# A minibinder against a CBS domain protein from Gammaproteobacteria

The target, a CBS domain-containing protein: MKVQEVMTAKPEYLQADATIREAAIRMMEHDRGFEPIGDDNKLVGVITDRDLALRGMADGKTPDDAVSSVMSGTLLYCFQDQDINDVLENMKQQAVQRLVVLNNEKDKEFVGIVAISDIADHCKDPALAQRIVDCCRVYH

The starting minibinder, 81 residues long: MTLKEVIEEVAKEYGRVKKYKELPNGTAVAYVESFDGDYFVYAFKYDEKKGTWKLTNILGAFNEELAQRIALNIEKKLELQ

Computed backbone of the complex, before any changes:
Amino acid sequence: MKVQEVMTAKPEYLQADATIREAAIRMMEHDRGFEPIGDDNKLVGVITDRDLALRGMADGKTPDDAVSSVMSGTLLYCFQDQDINDVLENMKQQAVQRLVVLNNEKDKEFVGIVAISDIADHCKDPALAQRIVDCCRVYH
Amino acid sequence: MTLKEVIEEVAKEYGRVKKYKELPNGTAVAYVESFDGDYFVYAFKYDEKKGTWKLTNILGAFNEELAQRIALNIEKKLELQ
Repeated sequence: MKVQEVMTAKPEYLQADATIREAAIRMMEHDRGFEPIGDDNKLVGVITDRDLALRGMADGKTPDDAVSSVMSGTLLYCFQDQDINDVLENMKQQAVQRLVVLNNEKDKEFVGIVAISDIADHCKDPALAQRIVDCCRVYH
Repeated sequence: MTLKEVIEEVAKEYGRVKKYKELPNGTAVAYVESFDGDYFVYAFKYDEKKGTWKLTNILGAFNEELAQRIALNIEKKLELQ
């Protein structure tokens, strides 16, 4: 199973000067825990509902503060033709729950975002299910 | 081909090899600064049947600090195998 078969394909992204409120609204509208953040047509980060709780609310930010003030700086990527088992192992090794997906090494076009939850939604294999559990156990 | 030659061949259209390390168990890790200024981190394993190094994993990072952390994490995992 390839990354491109399970990923959230080419989502629209918020601008880096968008507010925390706008990000939360977008998460609610998309029924997901993250939104990609762009600046001048480049992906610059991802903001998560965990970021909003930990770096937003706990750090005293307001809904009018920019998403750039709270978003994660840890952004890794993989490629759309990679096998999901290899990608899941990378998520485990690096203790991350999502990766940016590019089309290939040469063009590096943003094509989506893959999360552990995307892999889980397509999981029908008990061996894959165990690998997902192992990945979740190392995330904190 | 030597490990260095294999890494350079894999990377030549995409960037410049910044660092690599060969491990005693026939594995290796490298990271490459792309011409766009981001990074690729590679893992390799020596294939005794073909007599050459094979690319076994790739992960991208948007800055060198992340690439160095990824490479170290991969190295530690390879040493445990």

The site centres on a target strand carrying L76, Y77 and F79, beside L99 and L102. Around it lie a helix bearing E89, N90, Q93 and Q94, and loops bearing T74, L75, D81, Q82, E105, K106 and K108. The binder faces it with strands, loops and its second helix.

All structures and changes in binding here come from computation, not experiment. Each round mutates the reference, the best binder so far, beginning with the starting design.

## The binder's sheet

Problem, round 1. Is the S34W, F40Y variant predicted to bind more strongly or more weakly than the reference?

Solution. More weakly. In the reference, S34 hydrogen-bonds to target K108, and F40 lies against target Y77, F79, E105 and K108. The variant has no reliable pose. Added bulk at either position may crowd this patch, but we cannot say which matters.

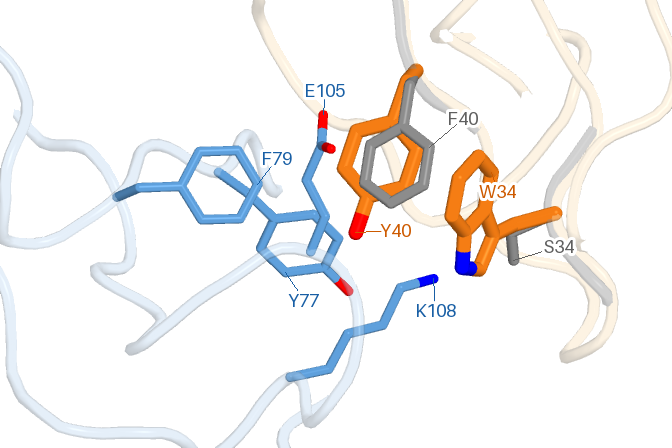
F40Y and S34W near target Y77, F79, E105 and K108, with old side chains gray, new ones orange and target residues blue. Here and below, any dashes link polar atoms that lie close in one sampled model; the discussion ignores those that don't recur across predictions.

Problem, round 2. What affinity change is expected from F40L with G60M?

Solution. A large decrease, with no trustworthy pose. Leucine removes the ring at 40. G60, on strand 4, pairs backbone to backbone with target Y77, and a methionine may not fit where the chains come so close.

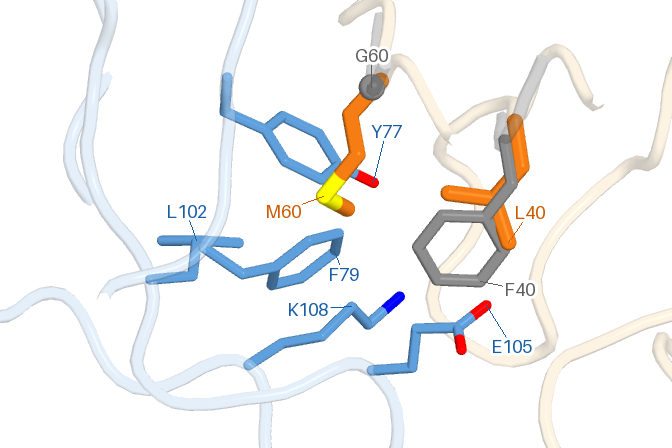
G60M and F40L, overlaid on the earlier pose, with target Y77, F79, L102, E105 and K108.

Problem, round 3. Is predicted binding better after N57R, L59V and F62Y, or not?

Solution. Not. It is far worse. N57 hydrogen-bonds to target N90, L59 nestles against target N90, Q94 and L99, and F62 rests on target L75 and Y77. All three contact points change at once, and the pose is too uncertain to separate their effects.

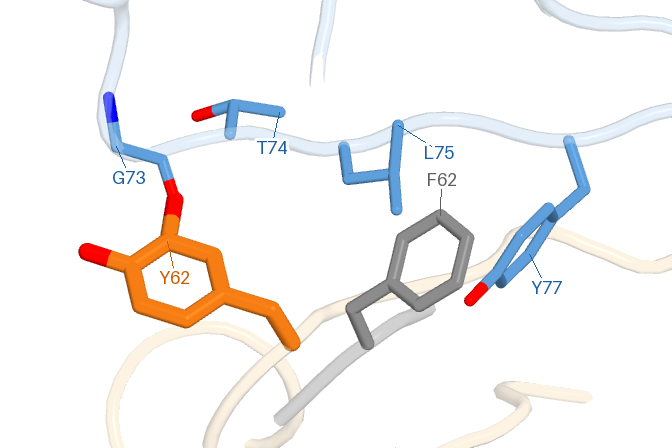
F62Y beside target G73, T74, L75 and Y77.

## Strand 4 and helix 2

Problem, round 4. How should the I58R, L66M variant rank against the reference in predicted binding?

Solution. Above it, so it becomes the reference. I58 lies against target F79, Q82 and E105. Arginine keeps the F79 contact and the backbone hydrogen bond to Q82, and adds salt bridges to target D81 and E105. A long, positively tipped side chain plausibly suits an aromatic ring flanked by acids.

Meanwhile, M66 touches target T74 but, in this model, not the L76 that leucine also reaches. Binder E13 gains a salt bridge to target K106, and S34 loses its hydrogen bond. The gain belongs to the two mutations jointly.

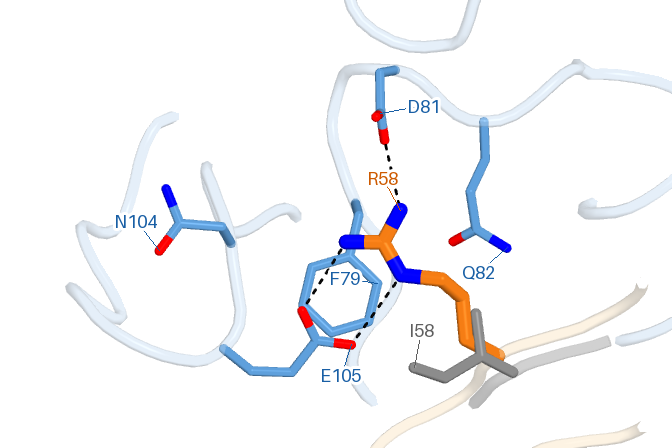
I58R among target F79, D81, Q82, N104 and E105.

Problem, round 5. Is D36N with L59Y expected to give a stronger or a weaker binder?

Solution. Much weaker, and its placement is uncertain. Asparagine removes the charge behind the salt bridge from loop residue D36 to target K108. Tyrosine may also be too large for leucine's niche by target L99.

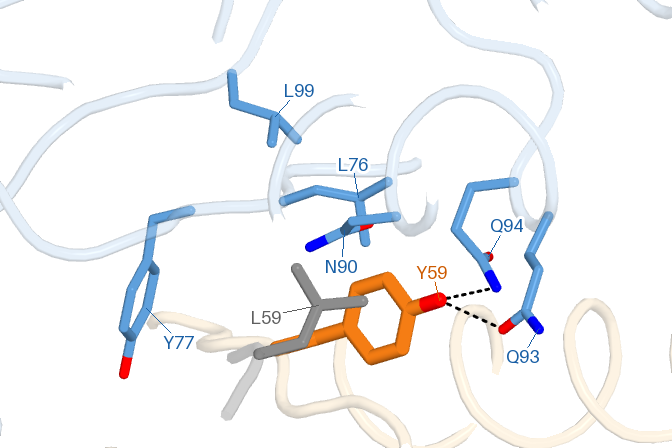
L59Y with target L76, Y77, N90, Q93, Q94 and L99.

Problem, round 6. What is the expected affinity change for I74T?

Solution. A decrease. I74, on helix 2, only grazes target Q93, and threonine makes no lasting contact. Binder N73 stops leaning on target Q94, although S34 regains its hydrogen bond. Perhaps isoleucine helps hold the helix in position, which a smaller, polar residue would do less well.

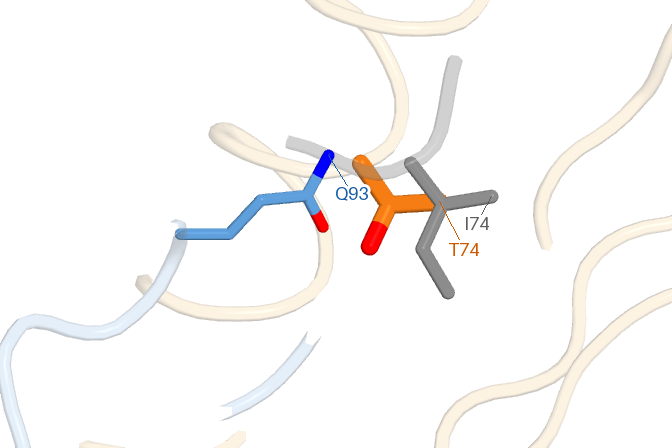
I74T near target Q93.

Problem, round 7. Does I70V improve predicted binding, or not?

Solution. It does, and it is carried forward. Both residues sit on helix 2 against target L76 and Q94, so the contacts do not explain the gain. Having one carbon fewer may simply ease the fit.

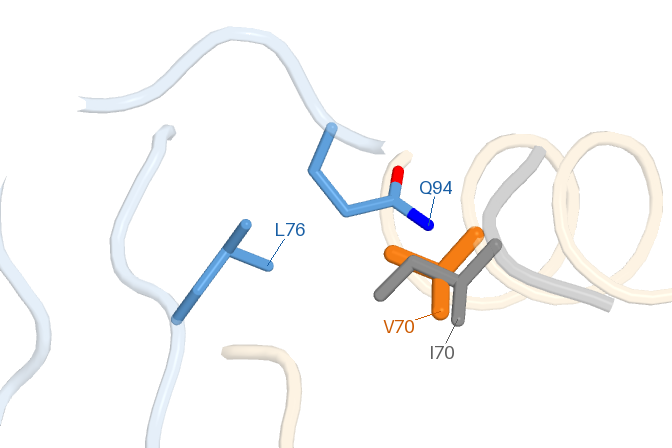
I70V against target L76 and Q94.

Problem, round 8. Where do the predictions rank R58F, L59Y and V70I together?

Solution. Far below the reference, without a dependable pose. Phenylalanine cannot form the salt bridges from position 58 to target D81 and E105, tyrosine again enlarges position 59, and V70I undoes round 7. Each could contribute.

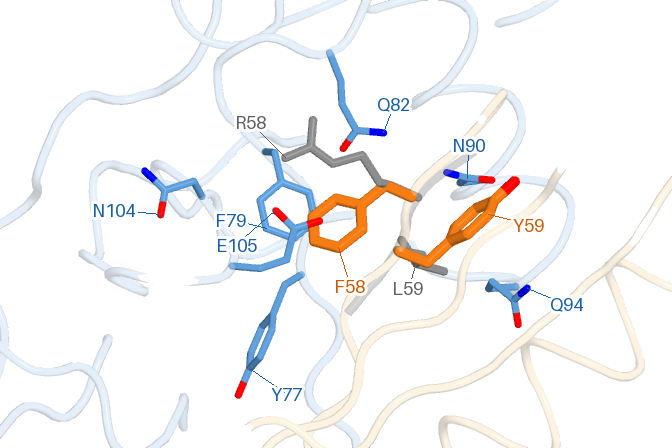
R58F and L59Y, overlaid on the earlier pose, with target Y77, F79, Q82, N90, Q94, N104 and E105.

## Strands 3 and 4 and their surroundings

Problem, round 9. Is the F40I, Y42H, V70T variant a stronger or weaker binder in the model?

Solution. Neither, about on par, so the reference stays. I40 keeps target Y77, F79 and E105 but lets go of K108. H42 loses tyrosine's hydrogen bond to target E105. T70 leaves target L76 and makes a backbone hydrogen bond to Q94. Binder R58 and F62 gain packing, though F62 loses its backbone bond to target L75. Gains and losses may cancel.

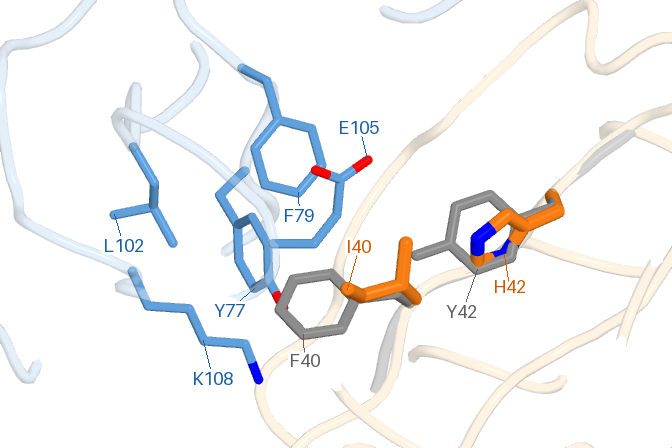
F40I and Y42H with target Y77, F79, L102, E105 and K108.

Problem, round 10. What affinity change should we expect from R58Y, L59N and G60S?

Solution. A steep decrease, and no convincing pose. This stretch of strand 4 loses its positive charge, its leucine against target L99 and its glycine opposite target Y77 together, so no single cause stands out.

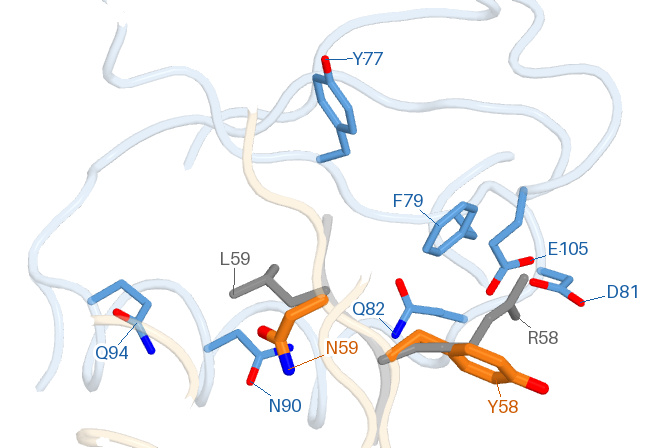
R58Y and L59N, overlaid on the earlier pose, with target Y77, F79, D81, Q82, N90, Q94 and E105.

Problem, round 11. Is computed binding better after Y42R and M66L?

Solution. Not better; about unchanged, and neither is kept. R42 replaces a hydrogen bond to target E105 with a salt bridge. M66 touches both target T74 and L76 in the present reference, whereas leucine touches only T74. Binder D38 also loses its packing on target K108. A new salt bridge evidently does not guarantee a net gain.

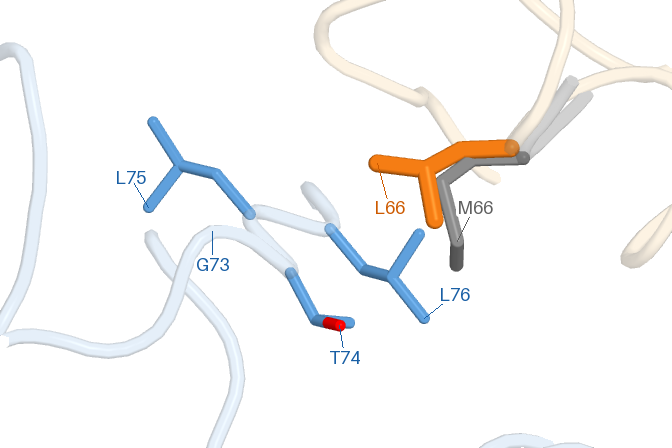
M66L beside target G73, T74, L75 and L76.

Problem, round 12. How should Y42H with G60A rank in predicted binding?

Solution. Far below the reference. H42 still hydrogen-bonds to target E105, and A60 keeps the backbone pairing with target Y77 while also touching that residue. Yet binder D38 loses its hydrogen bond to Y77, F62 its backbone bond to target L75, and D36 its packing on target K108.

Since Y42H appears in the neutral round 9, suspicion falls on alanine. Even a methyl group may shift the paired strands, though G60A is not tested alone.

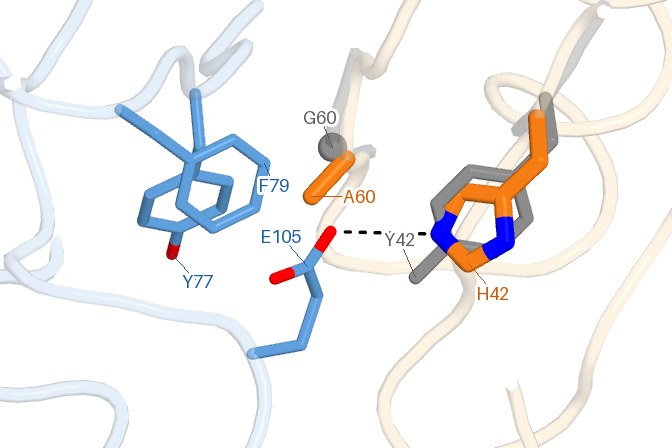
G60A and Y42H with target Y77, F79 and E105.

Problem, round 13. Do Y14R and N63G make a stronger or weaker binder, as modelled?

Solution. Weaker. Loop residue Y14 rests on target E105 and K106. Arginine forms a salt bridge with E105 but leaves K106, and binder E13 loses its own bridge to that lysine. Position 63 has no persistent contact either way. Positive charge near K106, or a looser loop from glycine, could be responsible.

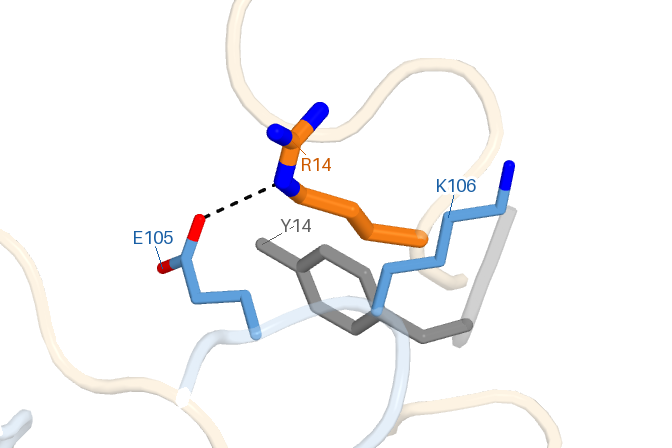
Y14R near target E105 and K106.

Problem, round 14. What is the expected affinity change for R58Q with L59M?

Solution. A decrease. Q58 keeps target F79 and the backbone bond to Q82, but has no charge to pair with D81 and E105. M59 trades target L99 for L76, and binder E13 again loses its salt bridge. Lost charge pairing is a plausible cause, though methionine may share the blame.

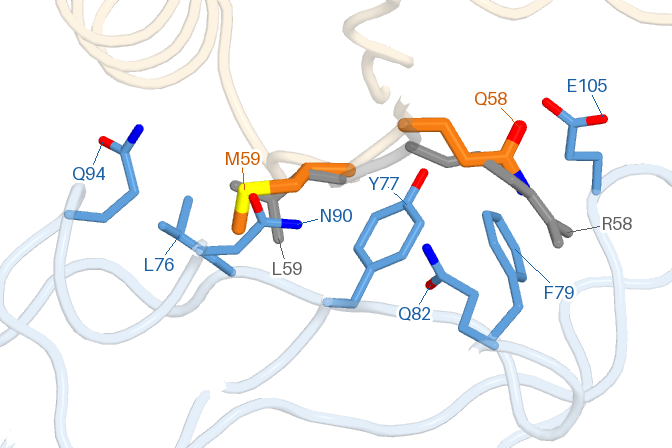
R58Q and L59M with target L76, Y77, F79, Q82, N90, Q94 and E105.

Problem, round 15. Is predicted binding better after E13Q, D38V and A61Y, or not?

Solution. Not. It is much worse, with no reliable pose. E13 and D38 give up the charges that pair with target K106 and K108, and valine cannot make D38's hydrogen bond to target Y77. A61 just brushes target L75, L76 and Y77, where tyrosine may lack room.

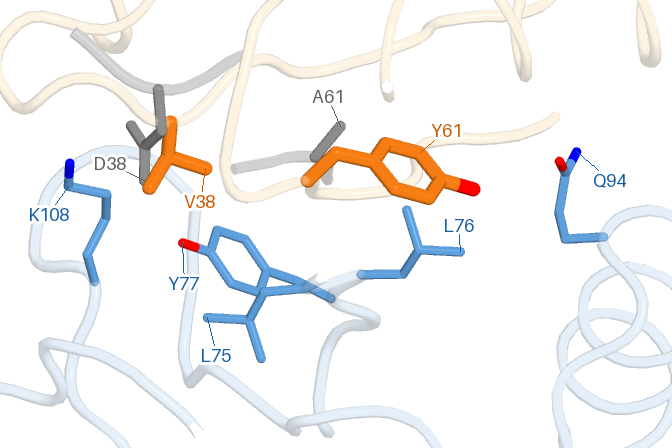
A61Y and D38V, overlaid on the earlier pose, with target L75, L76, Y77, Q94 and K108.

Problem, round 16. How should R58V with V70I rank against the reference in the predictions?

Solution. Far below it. V58 retains target F79 and the backbone bond to Q82 but loses the salt bridges. I70 touches the same target residues as valine, though round 7 shows it to be the less favored. New contacts from binder Y39 and F62 to target Y77 do not compensate.

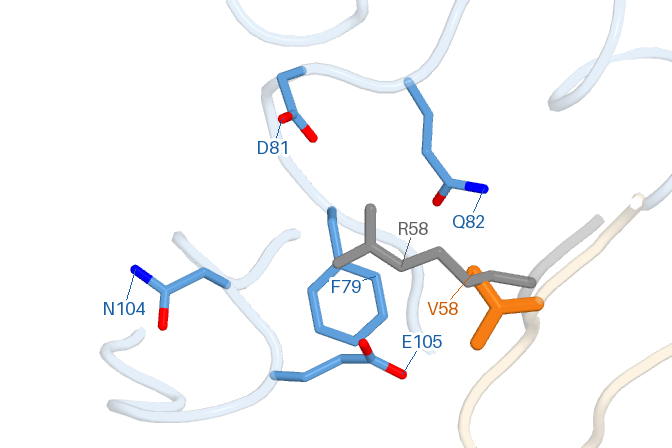
R58V among target F79, D81, Q82, N104 and E105.

## The loops and the rim

Problem, round 17. Is the Y14V, F62L, M66L variant predicted to be stronger or weaker?

Solution. Stronger, and it becomes the reference. V14 keeps target E105 and releases K106. L62, like phenylalanine, touches target L75 and pairs with its backbone. L66 keeps target T74 but not L76. Binder F40 now reaches target L102, while D38 loses its packing on K108. Smaller loop residues may let the sheet settle more snugly, but no one mutation can take the credit.

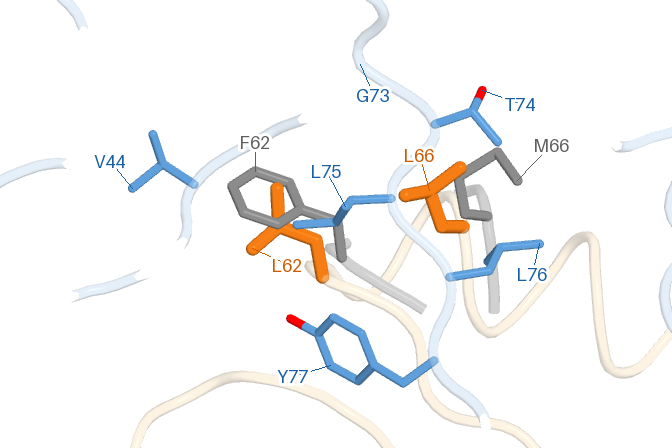
F62L and M66L with target V44, G73, T74, L75, L76 and Y77.

Problem, round 18. What affinity change is expected from Y42R alone?

Solution. A large decrease. Tyrosine both rests on target E105 and hydrogen-bonds to it, while arginine offers only a salt bridge. Despite some new contacts from binder R58, F40 loses target L102, D38 comes off target Y77, and E13 loses its bridge to target K106. The ring may support this reference's particular fit, since the same mutation is tolerated alongside M66L in round 11.

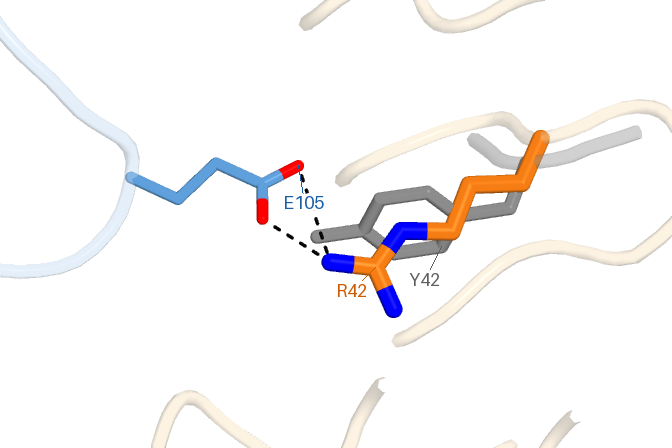
Y42R beside target E105.

Problem, round 19. Is predicted binding better after E79A?

Solution. Not better; essentially unchanged, so the reference stands. Neither glutamate nor alanine at this helix 2 position holds any contact with the target.

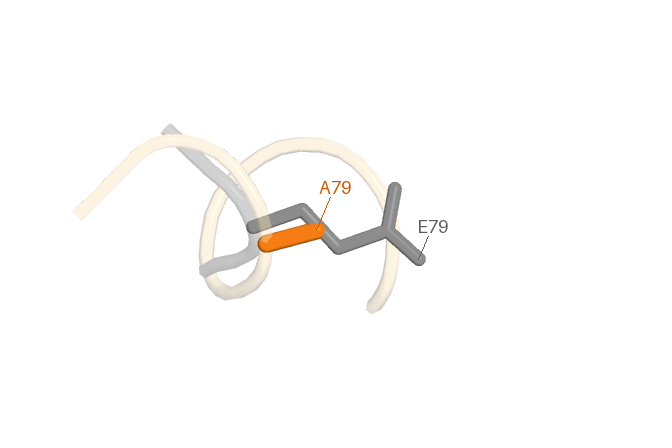
E79A, with no target residue close enough to be drawn.

## What the target wants

The best design comes from round 17 and carries Y14V, I58R, F62L and I70V, with position 66 back at leucine. Its modelled interface is confident, and it is predicted to bind far better than the start.

Its sequence: MTLKEVIEEVAKEVGRVKKYKELPNGTAVAYVESFDGDYFVYAFKYDEKKGTWKLTNRLGALNEELAQRVALNIEKKLELQ

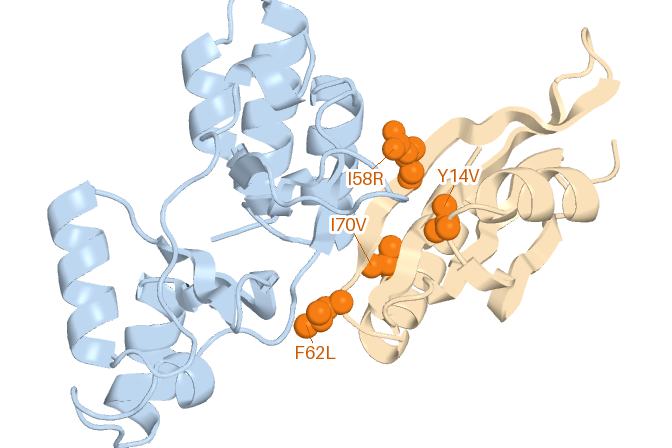
The final complex, with the target pale blue, the binder pale orange and side chains that differ from the start as orange spheres.

The predictions favor a binder whose strand 4 pairs closely with the target's backbone. They favor glycine at 60 opposite target Y77, leucine at 59 against target L99, and arginine at 58, lying on target F79 and reaching D81 and E105. Every variant replacing G60, L59 or R58 fares worse, although each carries other mutations too.

On strand 3, they favor a hydrophobic residue at 40 and tyrosine at 42 against target E105. Acids at binder 13, 36 and 38 complement target K106 and K108. Modest aliphatic residues suit the edges: valine at 14 and leucine at 62 and 66 succeed as a group, while single mutations favor valine over isoleucine at 70 and isoleucine over threonine at 74.

The predictions argue against adding bulk at 59 to 61, removing charges that face opposite ones, and placing an arginine wherever it can reach target E105. That glutamate already has a partner in R58, and a further bridge from 14 or 42 brings no predicted gain.